Edits to a minibinder against a PemK/MazF family toxin

The target is a type II toxin-antitoxin system PemK/MazF family toxin from Alphaproteobacteria.

Target sequence: MSGRPGTRHAAAKRSCFVRYSSRTPSSRNPPCSSRNGLVKKTKRPSVICERYDTIVVPFPFADIPILKRRPAAVISAGGFNRANDATVVAMITTAKASNWPSDVAITDLDAAGLRVPCLIRWRMATIPNDLVLRRLGELNPLDRLECERQLANILR

Starting binder sequence: MTEEEKELQRLFDKMNGNIIILLKFLSENGVDTEHPTYQRDWGRVKAASKEFMKLFMKLYREYQ

Predicted starting complex, target first:
Amino acid sequence: MSGRPGTRHAAAKRSCFVRYSSRTPSSRNPPCSSRNGLVKKTKRPSVICERYDTIVVPFPFADIPILKRRPAAVISAGGFNRANDATVVAMITTAKASNWPSDVAITDLDAAGLRVPCLIRWRMATIPNDLVLRRLGELNPLDRLECERQLANILR
Amino acid sequence: MTEEEKELQRLFDKMNGNIIILLKFLSENGVDTEHPTYQRDWGRVKAASKEFMKLFMKLYREYQ
């Protein structure tokens, strides 16, 4: 009997409903005619993000129209994200001239799925899990350590 | 910025501030979801997030 081996979870877990990048261009399946993807939640369980994943969300702080999609870093742990059906994220923005003392430069852009110099700024939001549009990658260990340090800094 | 966009910024700042308070509790005490302070701090985050998301989703749909 092909009960399930009980550990097939890996496959489901790693698909934050978005394959890495294999489909990013506009090809795959544009017909998601339900362009209100943010509006009507189907009950399909969202993939749970893990702490320090980099993801795409509809983030409100763009110098252009509010609907701009932006990268963000996951700050809350997967257990929290699952239990609450919500994820705490911090803003990722380009590393321009402005620097806040607690900003974290992302040193491994490839691991994070980013293409231009970026930093993490501690402007955070809690978003429903179904607003995570796709996963870009994750911070490398060194960048995670710096995030831990800076987050501890702003929390004391 | 329009008035609604200013309000969205204010709601974001409120949500962000409550997140900082929650994270400070977690950093000092670990994850203890039965602790009354955790329940209060997370509750405030949820309420602020709900208020923010209501306006955000309204504006986001208008731009789609």

All structures and outcomes below are computed predictions, not experimental measurements.

1. With D13F and L23M, the candidate is predicted to perform far worse than the baseline, here the starting binder. In the binder's first helix, Asp13 forms a salt bridge with target Arg123, whereas Phe13 finds no steady partner. Met23 keeps Leu23's contact with target Leu155 but exchanges Met124 for Ile75. The lost charge pair is a plausible cost, although the two edits cannot be separated.

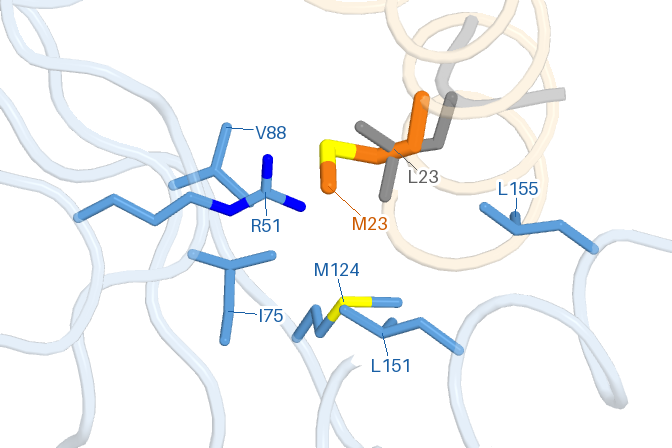
L23M near target Ile75, Met124 and Leu155, with the old side chain gray, the new one orange and target residues blue. In every panel, a dashed line is a polar contact in that particular model; the text goes by what most predictions agree on, which may be fewer bonds.

2. N16R and S27M probably leave the binder holding the target much less tightly. Asn16, in the first helix, hydrogen-bonds to the backbone of target Met124; the longer Arg16 bonds to the Trp122 backbone instead. Met27 adds contact with target Ala152 and Leu155, but binder Lys24 loses its bond to the Leu155 backbone. The added hydrophobic contact may not repay the disturbed hydrogen bonds.

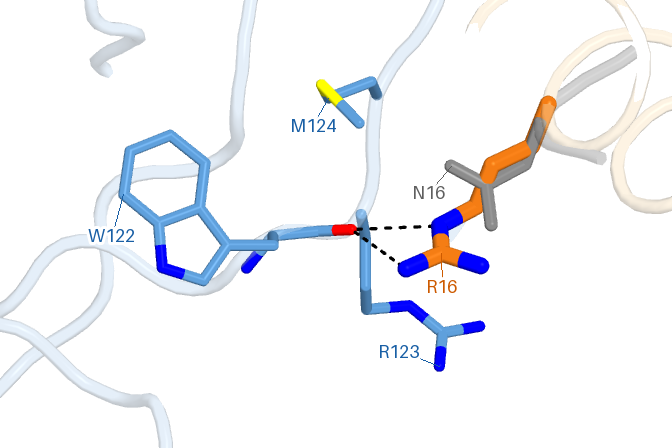
N16R beside target Trp122, Arg123 and Met124.

3. The L23V and F56Y candidate is predicted to be a much weaker binder than the baseline. The smaller Val23 gives up target Met124 and touches Leu151 and Leu155. In the second helix, Phe56 lies against target Pro58, Pro60 and Ile66, of which Tyr56 retains only Pro60. Both edits plausibly loosen the fit to nonpolar surfaces.

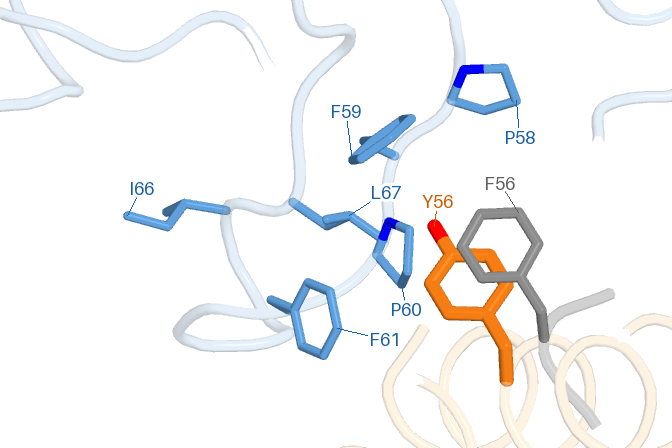
F56Y among target Pro58, Pro60 and Ile66.

4. Under Q9I and I20L, predicted affinity goes down sharply. Both sites lie in the first helix. Gln9 only grazes target Phe61, and Ile9 only grazes Ala62 and Asp63, while Leu20 meets target Met124 just as Ile20 does. These contacts do not explain so large a loss.

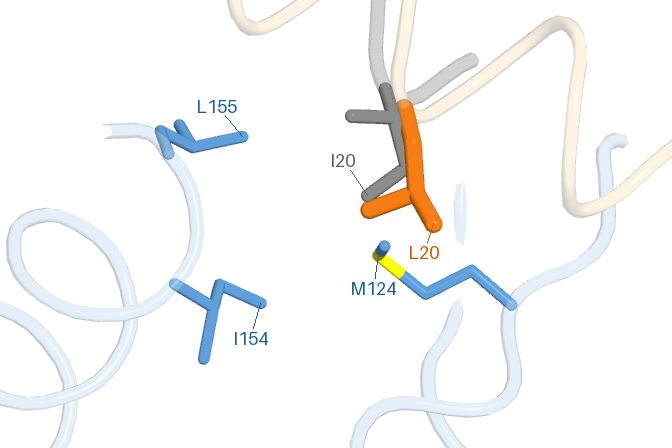
I20L near target Met124, Ile154 and Leu155.

5. L23I and M57Q give what is probably a much worse binder. Ile23 keeps Leu23's target partners, Met124 and Leu155. In the second helix, Met57 rests against target Leu38 and Leu131, whereas the polar Gln57 merely brushes Leu131, and binder Tyr60 loses target Leu67. Thinner hydrophobic contact may be responsible, though the altered branching at position 23 could also matter.

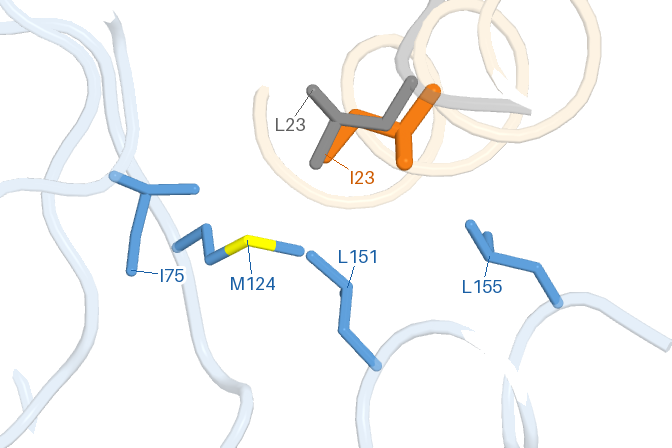
L23I near target Ile75, Met124 and Leu155.

6. For N16T and Y60Q, predicted affinity rises relative to the baseline. Thr16 gives up Asn16's contact with target Arg123 but preserves the hydrogen bond to the Met124 backbone. Late in the second helix, Gln60 replaces Tyr60's contacts with target Leu38, Pro58 and Leu67 by a hydrogen bond to the Leu67 backbone. Binder Ile20, Leu22 and Leu23 gain target Ile154, Phe80 and Ile75, respectively, while some contacts elsewhere lapse. Compact polar side chains may suit these exposed backbone groups, but neither edit can be credited alone. Both are carried into the new baseline.

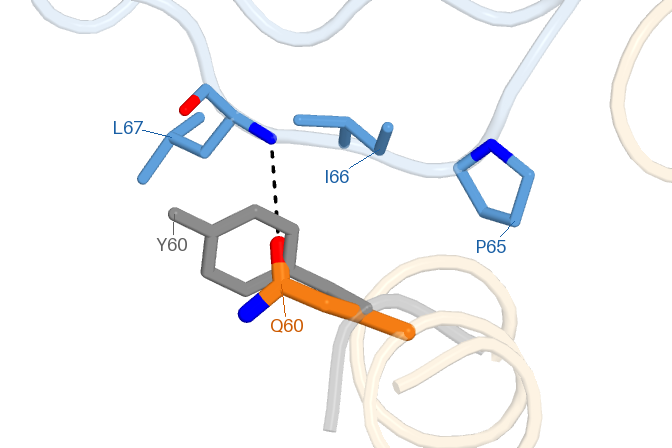
Y60Q beside target Pro65, Ile66 and Leu67, with the old binder laid onto the new pose.

7. With F12Y and V45K, the candidate is predicted to perform far worse than the baseline. In the first helix, Phe12 nestles among target Phe59, Ala62, Arg123 and Met124; in the second, Val45 lightly touches target Thr126. The candidate cannot be placed on the target with confidence, so its contacts are unknown. A hydroxyl in a largely nonpolar site, or a long charged side chain at the interface, could be poorly accommodated.

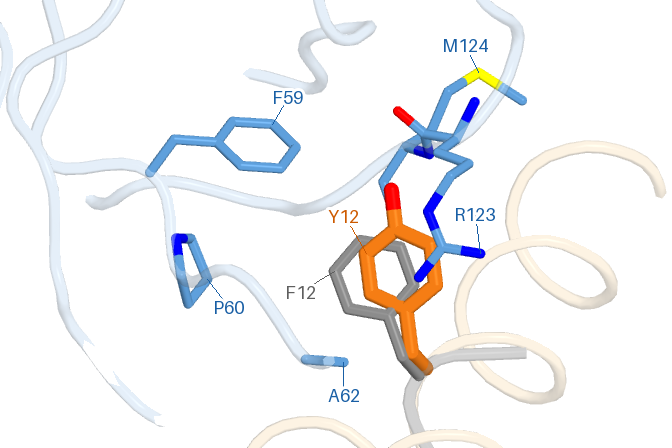
F12Y near target Phe59, Ala62, Arg123 and Met124, with the candidate laid onto the baseline's pose.

8. F12L and L26E probably leave the binder gripping the target much less tightly. Again no reliable arrangement of the complex emerges. The edits remove the aromatic ring at position 12 and put a carboxylate where Leu26, further along the same helix, meets target Phe80. Either might undermine a hydrophobic contact.

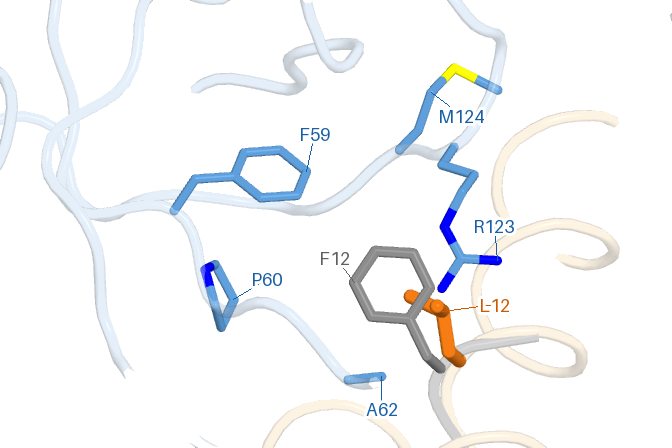
F12L near target Phe59, Arg123 and Met124, with the candidate laid onto the baseline's pose.

9. The K24R and S27A candidate is predicted to bind about as well as the baseline. Lys24 and Ser27, late in the first helix, only skim target Leu155. Arg24 leans against that residue and hydrogen-bonds to its backbone, while Ala27 makes no lasting contact. The new bond brings no net gain, perhaps because it is exposed to competing water. Neither edit is retained.

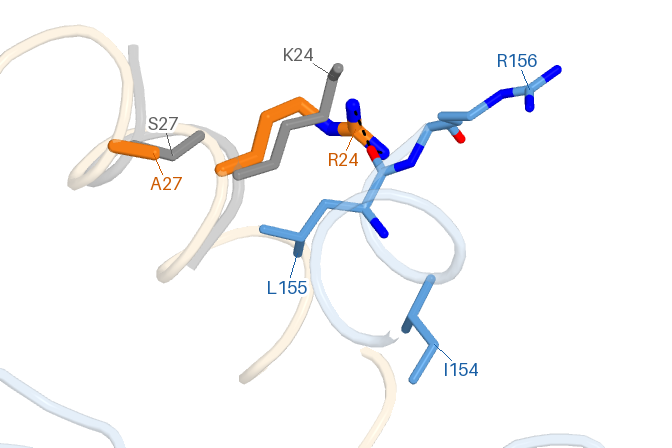
K24R and S27A near target Ile154, Leu155 and Arg156.

10. Under I19A and F56Y, predicted affinity drops steeply. Ile19, midway along the first helix, covers target Met124, Ala125 and Thr126, whereas Ala19 scarcely reaches Val88 and Met124. Tyr56 keeps target Pro60 and Pro65 but trades Phe56's nonpolar contact with Ile66 and Leu67 for hydrogen bonds to their backbone. A gap at position 19 is a plausible cost, though tyrosine at 56 also accompanies the large loss in candidate 3.

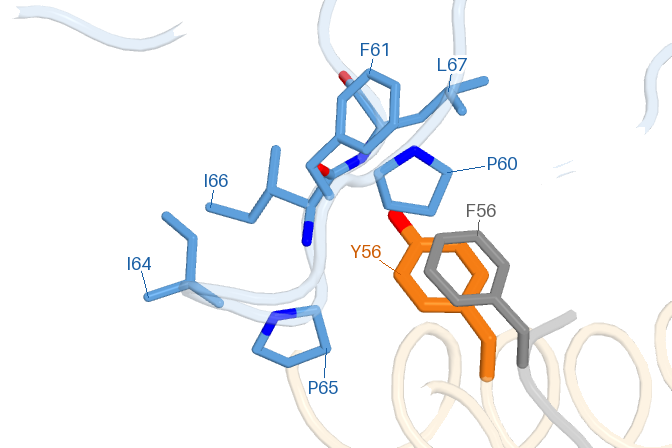
F56Y beside target Pro60, Pro65, Ile66 and Leu67.

11. Q9D and F56M give what is probably a better binder. Gln9 hydrogen-bonds to target Asp63; Asp9 instead engages target Arg123 through a salt bridge and a backbone hydrogen bond. Met56 keeps Phe56's target partners, Pro60, Pro65, Ile66 and Leu67, and binder Gln60 gains contact with Ile66. The added charge pair and a flexible hydrophobic side chain against this loop may each help. Both edits join the baseline.

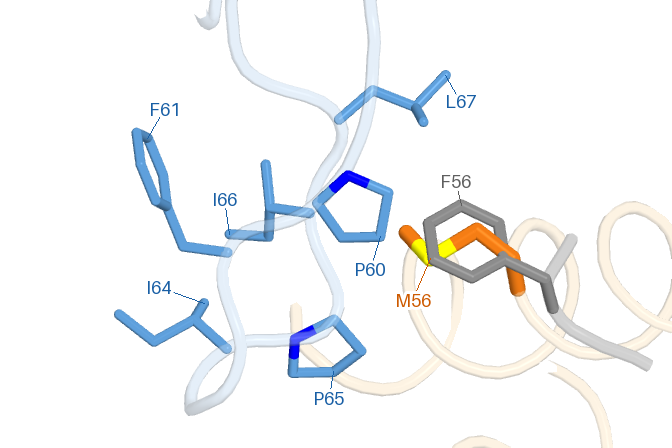
F56M beside target Pro60, Pro65, Ile66 and Leu67.

12. For I20L and W42L, predicted affinity falls relative to the baseline. Leu20 retains target Met124 and Ile154. In the second helix, Trp42 spans target Phe80, Asn84, Ala86 and Thr126 and hydrogen-bonds to Asn84. Leu42 reaches only Phe80 and Asn84, without the bond, and binder Leu26 and Val31 lose Phe80 too. Despite new contacts elsewhere, the broad indole ring seems hard to replace, although I20L, also present in candidate 4, may share the cost.

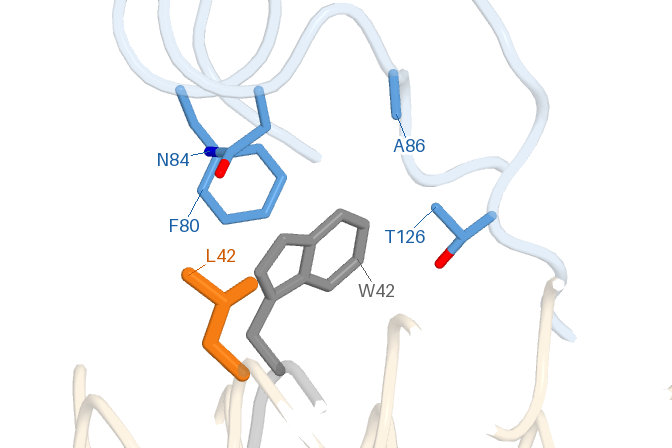
W42L among target Phe80, Asn84, Ala86 and Thr126.

13. With E5D and F52Y, the candidate is predicted to perform worse than the baseline. Near the binder's N-terminus, Glu5 brushes target Pro65 and Asp5 brushes target Asp63. In the second helix, Phe52 contacts target Phe59 and Pro60, but Tyr52 keeps only Pro60. Binder Asp9 also loses its backbone hydrogen bond with target Arg123. The added hydroxyl may fit poorly against this nonpolar pair.

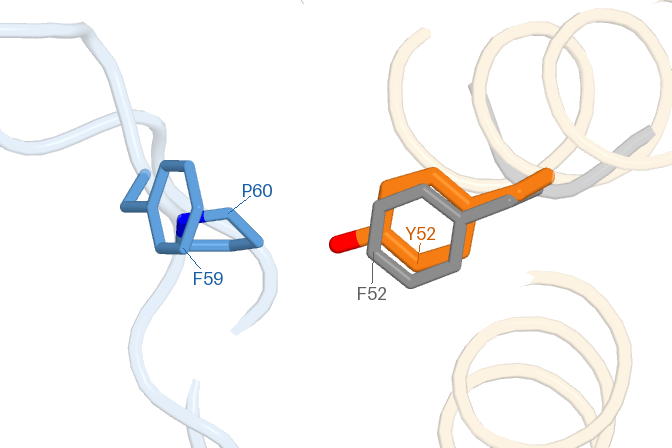
F52Y beside target Phe59 and Pro60.

14. F12L and Q60K probably leave the binder holding the target less tightly. Leu12 touches target Phe61 and Arg123 but loses Phe12's hold on Phe59 and Met124. Lys60 lies against target Leu67 without Gln60's backbone hydrogen bond or its Ile66 contact, and binder Met56 loses target Pro65 and Leu67. This complex can be modelled, unlike candidate 8, so F12L does not by itself preclude a defined fit.

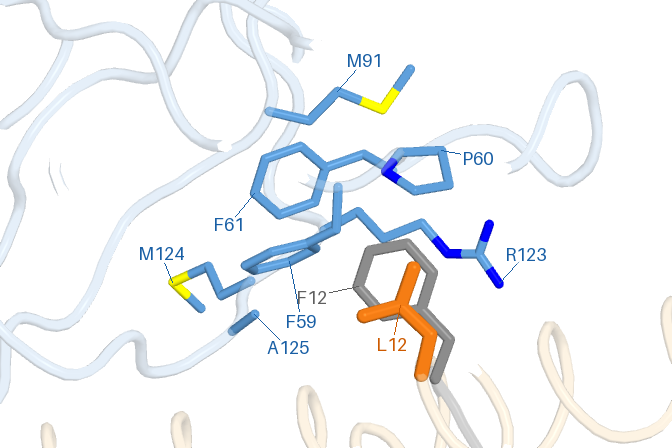
F12L near target Phe59, Phe61, Arg123 and Met124.

15. The K24N and F52M candidate is predicted to be a much weaker binder than the baseline. Asn24 contacts target Leu155 and bonds to its backbone, where Lys24 is only marginally engaged. Met52 keeps target Phe59 but loses Pro60. Binder Phe12 gains that proline but leaves Met124, and binder Asp9 and Gln60 lose their backbone hydrogen bonds with the target. Together with candidate 13, this suggests that phenylalanine best bridges the two target residues.

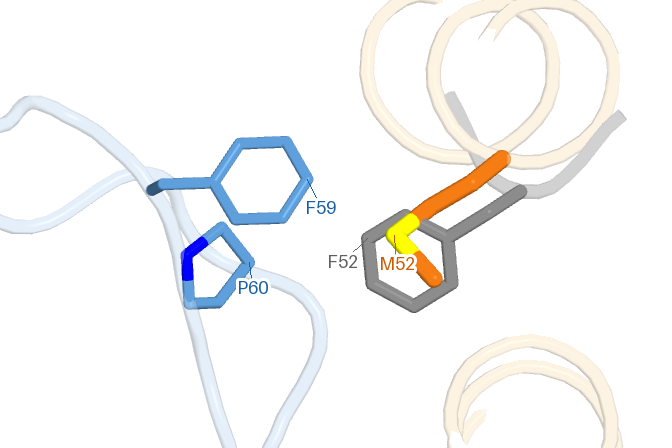
F52M beside target Phe59 and Pro60.

16. Under I19Q and K24L, predicted affinity goes down sharply. The modelled complex is too uncertain for new contacts to be assigned. In the baseline, Ile19 fits against target Val88, Met124, Ala125 and Thr126, while Lys24 only skims target Leu155 and Arg156. A polar amide in the hydrophobic center of the interface is the likelier cause, though it is not tested alone.

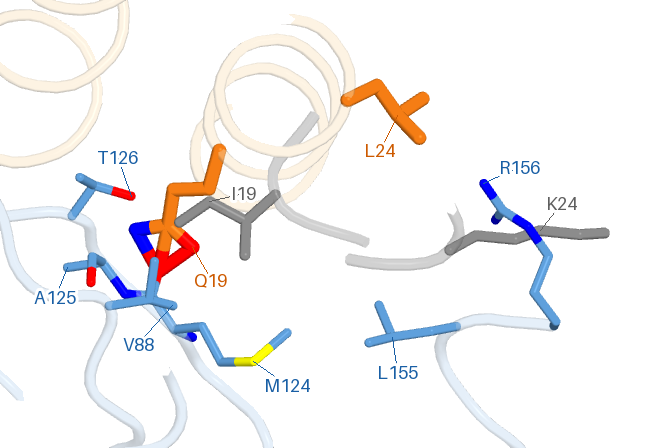
I19Q and K24L near target Val88, Met124, Thr126 and Leu155.

17. M15T and I19N give what is probably a much worse binder. In the first helix, Thr15 exchanges Met15's contact with target Ala125 for a hydrogen bond to the Met124 backbone. Asn19 keeps target Val88 and bonds to Thr126 but no longer covers Met124 or Ala125. The binder shifts, with its Phe52 losing target Phe59 and its Met56 losing target Pro65. The new hydrogen bonds appear to be poor substitutes for nonpolar contact along this strand.

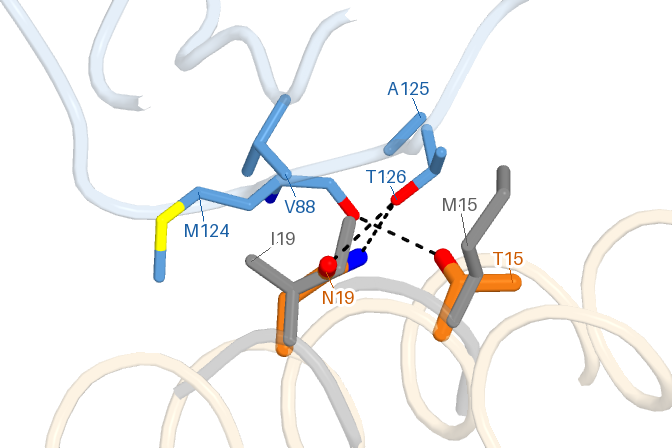
M15T and I19N near target Val88, Met124, Ala125 and Thr126, with the old binder laid onto the new pose.

18. For F12S and W42M, predicted affinity falls far below the baseline. Ser12 hydrogen-bonds to target Arg123 but abandons Phe59 and Met124. Met42, like Leu42 earlier, keeps target Phe80 and Asn84 while losing Ala86, Thr126 and the hydrogen bond. Binder Gln60 also loses its bond to target Leu67. Removing a large aromatic side chain from each helix plausibly leaves both underfilled at the interface.

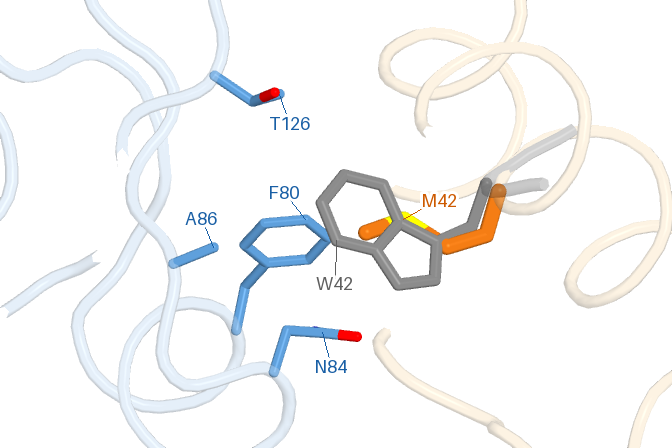
W42M among target Phe80, Asn84, Ala86 and Thr126.

The best design overall is candidate 11, which carries Q9D, N16T, F56M and Y60Q. It is predicted to bind far better than the starting binder, and its interface is modelled with confidence.

Final binder sequence: MTEEEKELDRLFDKMTGNIIILLKFLSENGVDTEHPTYQRDWGRVKAASKEFMKLMMKLQREYQ

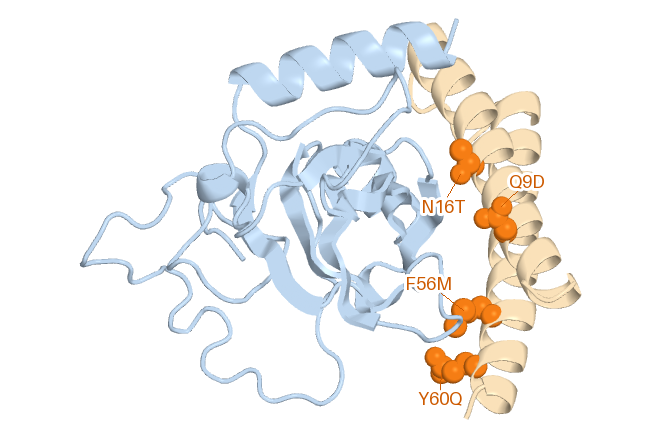
The final complex, with the target pale blue, the binder pale orange and side chains that differ from the start shown as orange spheres.

The predictions favor a hydrophobic center flanked by a few specific polar contacts, although the paired edits leave each position's contribution an inference. In the binder's first helix, they favor phenylalanine at 12 against target Phe59 and Met124, isoleucine at 19 over target Val88 and Met124 to Thr126, and Met15, Ile20 and Leu23 alongside. In the second, they favor tryptophan at 42 across target Phe80 and Asn84, phenylalanine at 52 against target Phe59 and Pro60, and methionine at 56 along the target loop from Pro60 to Leu67. Binder Leu22, Leu26, Val31 and Tyr38 complete the cover of target Phe80.

The favored polar groups are aspartates at binder positions 9 and 13 facing target Arg123, threonine at 16 for the target's Met124 backbone, and glutamine at 60 for its Leu67 backbone. The predictions argue against small or polar residues at 12 and 19, tyrosine at 12, 52 or 56, smaller side chains at 42, and long basic ones at 16 or 60. Even conservative swaps at 20 and 23 appear only in candidates predicted to bind more weakly, and extra hydrogen bonds bring no predicted gain in the candidates that give up central hydrophobic contact.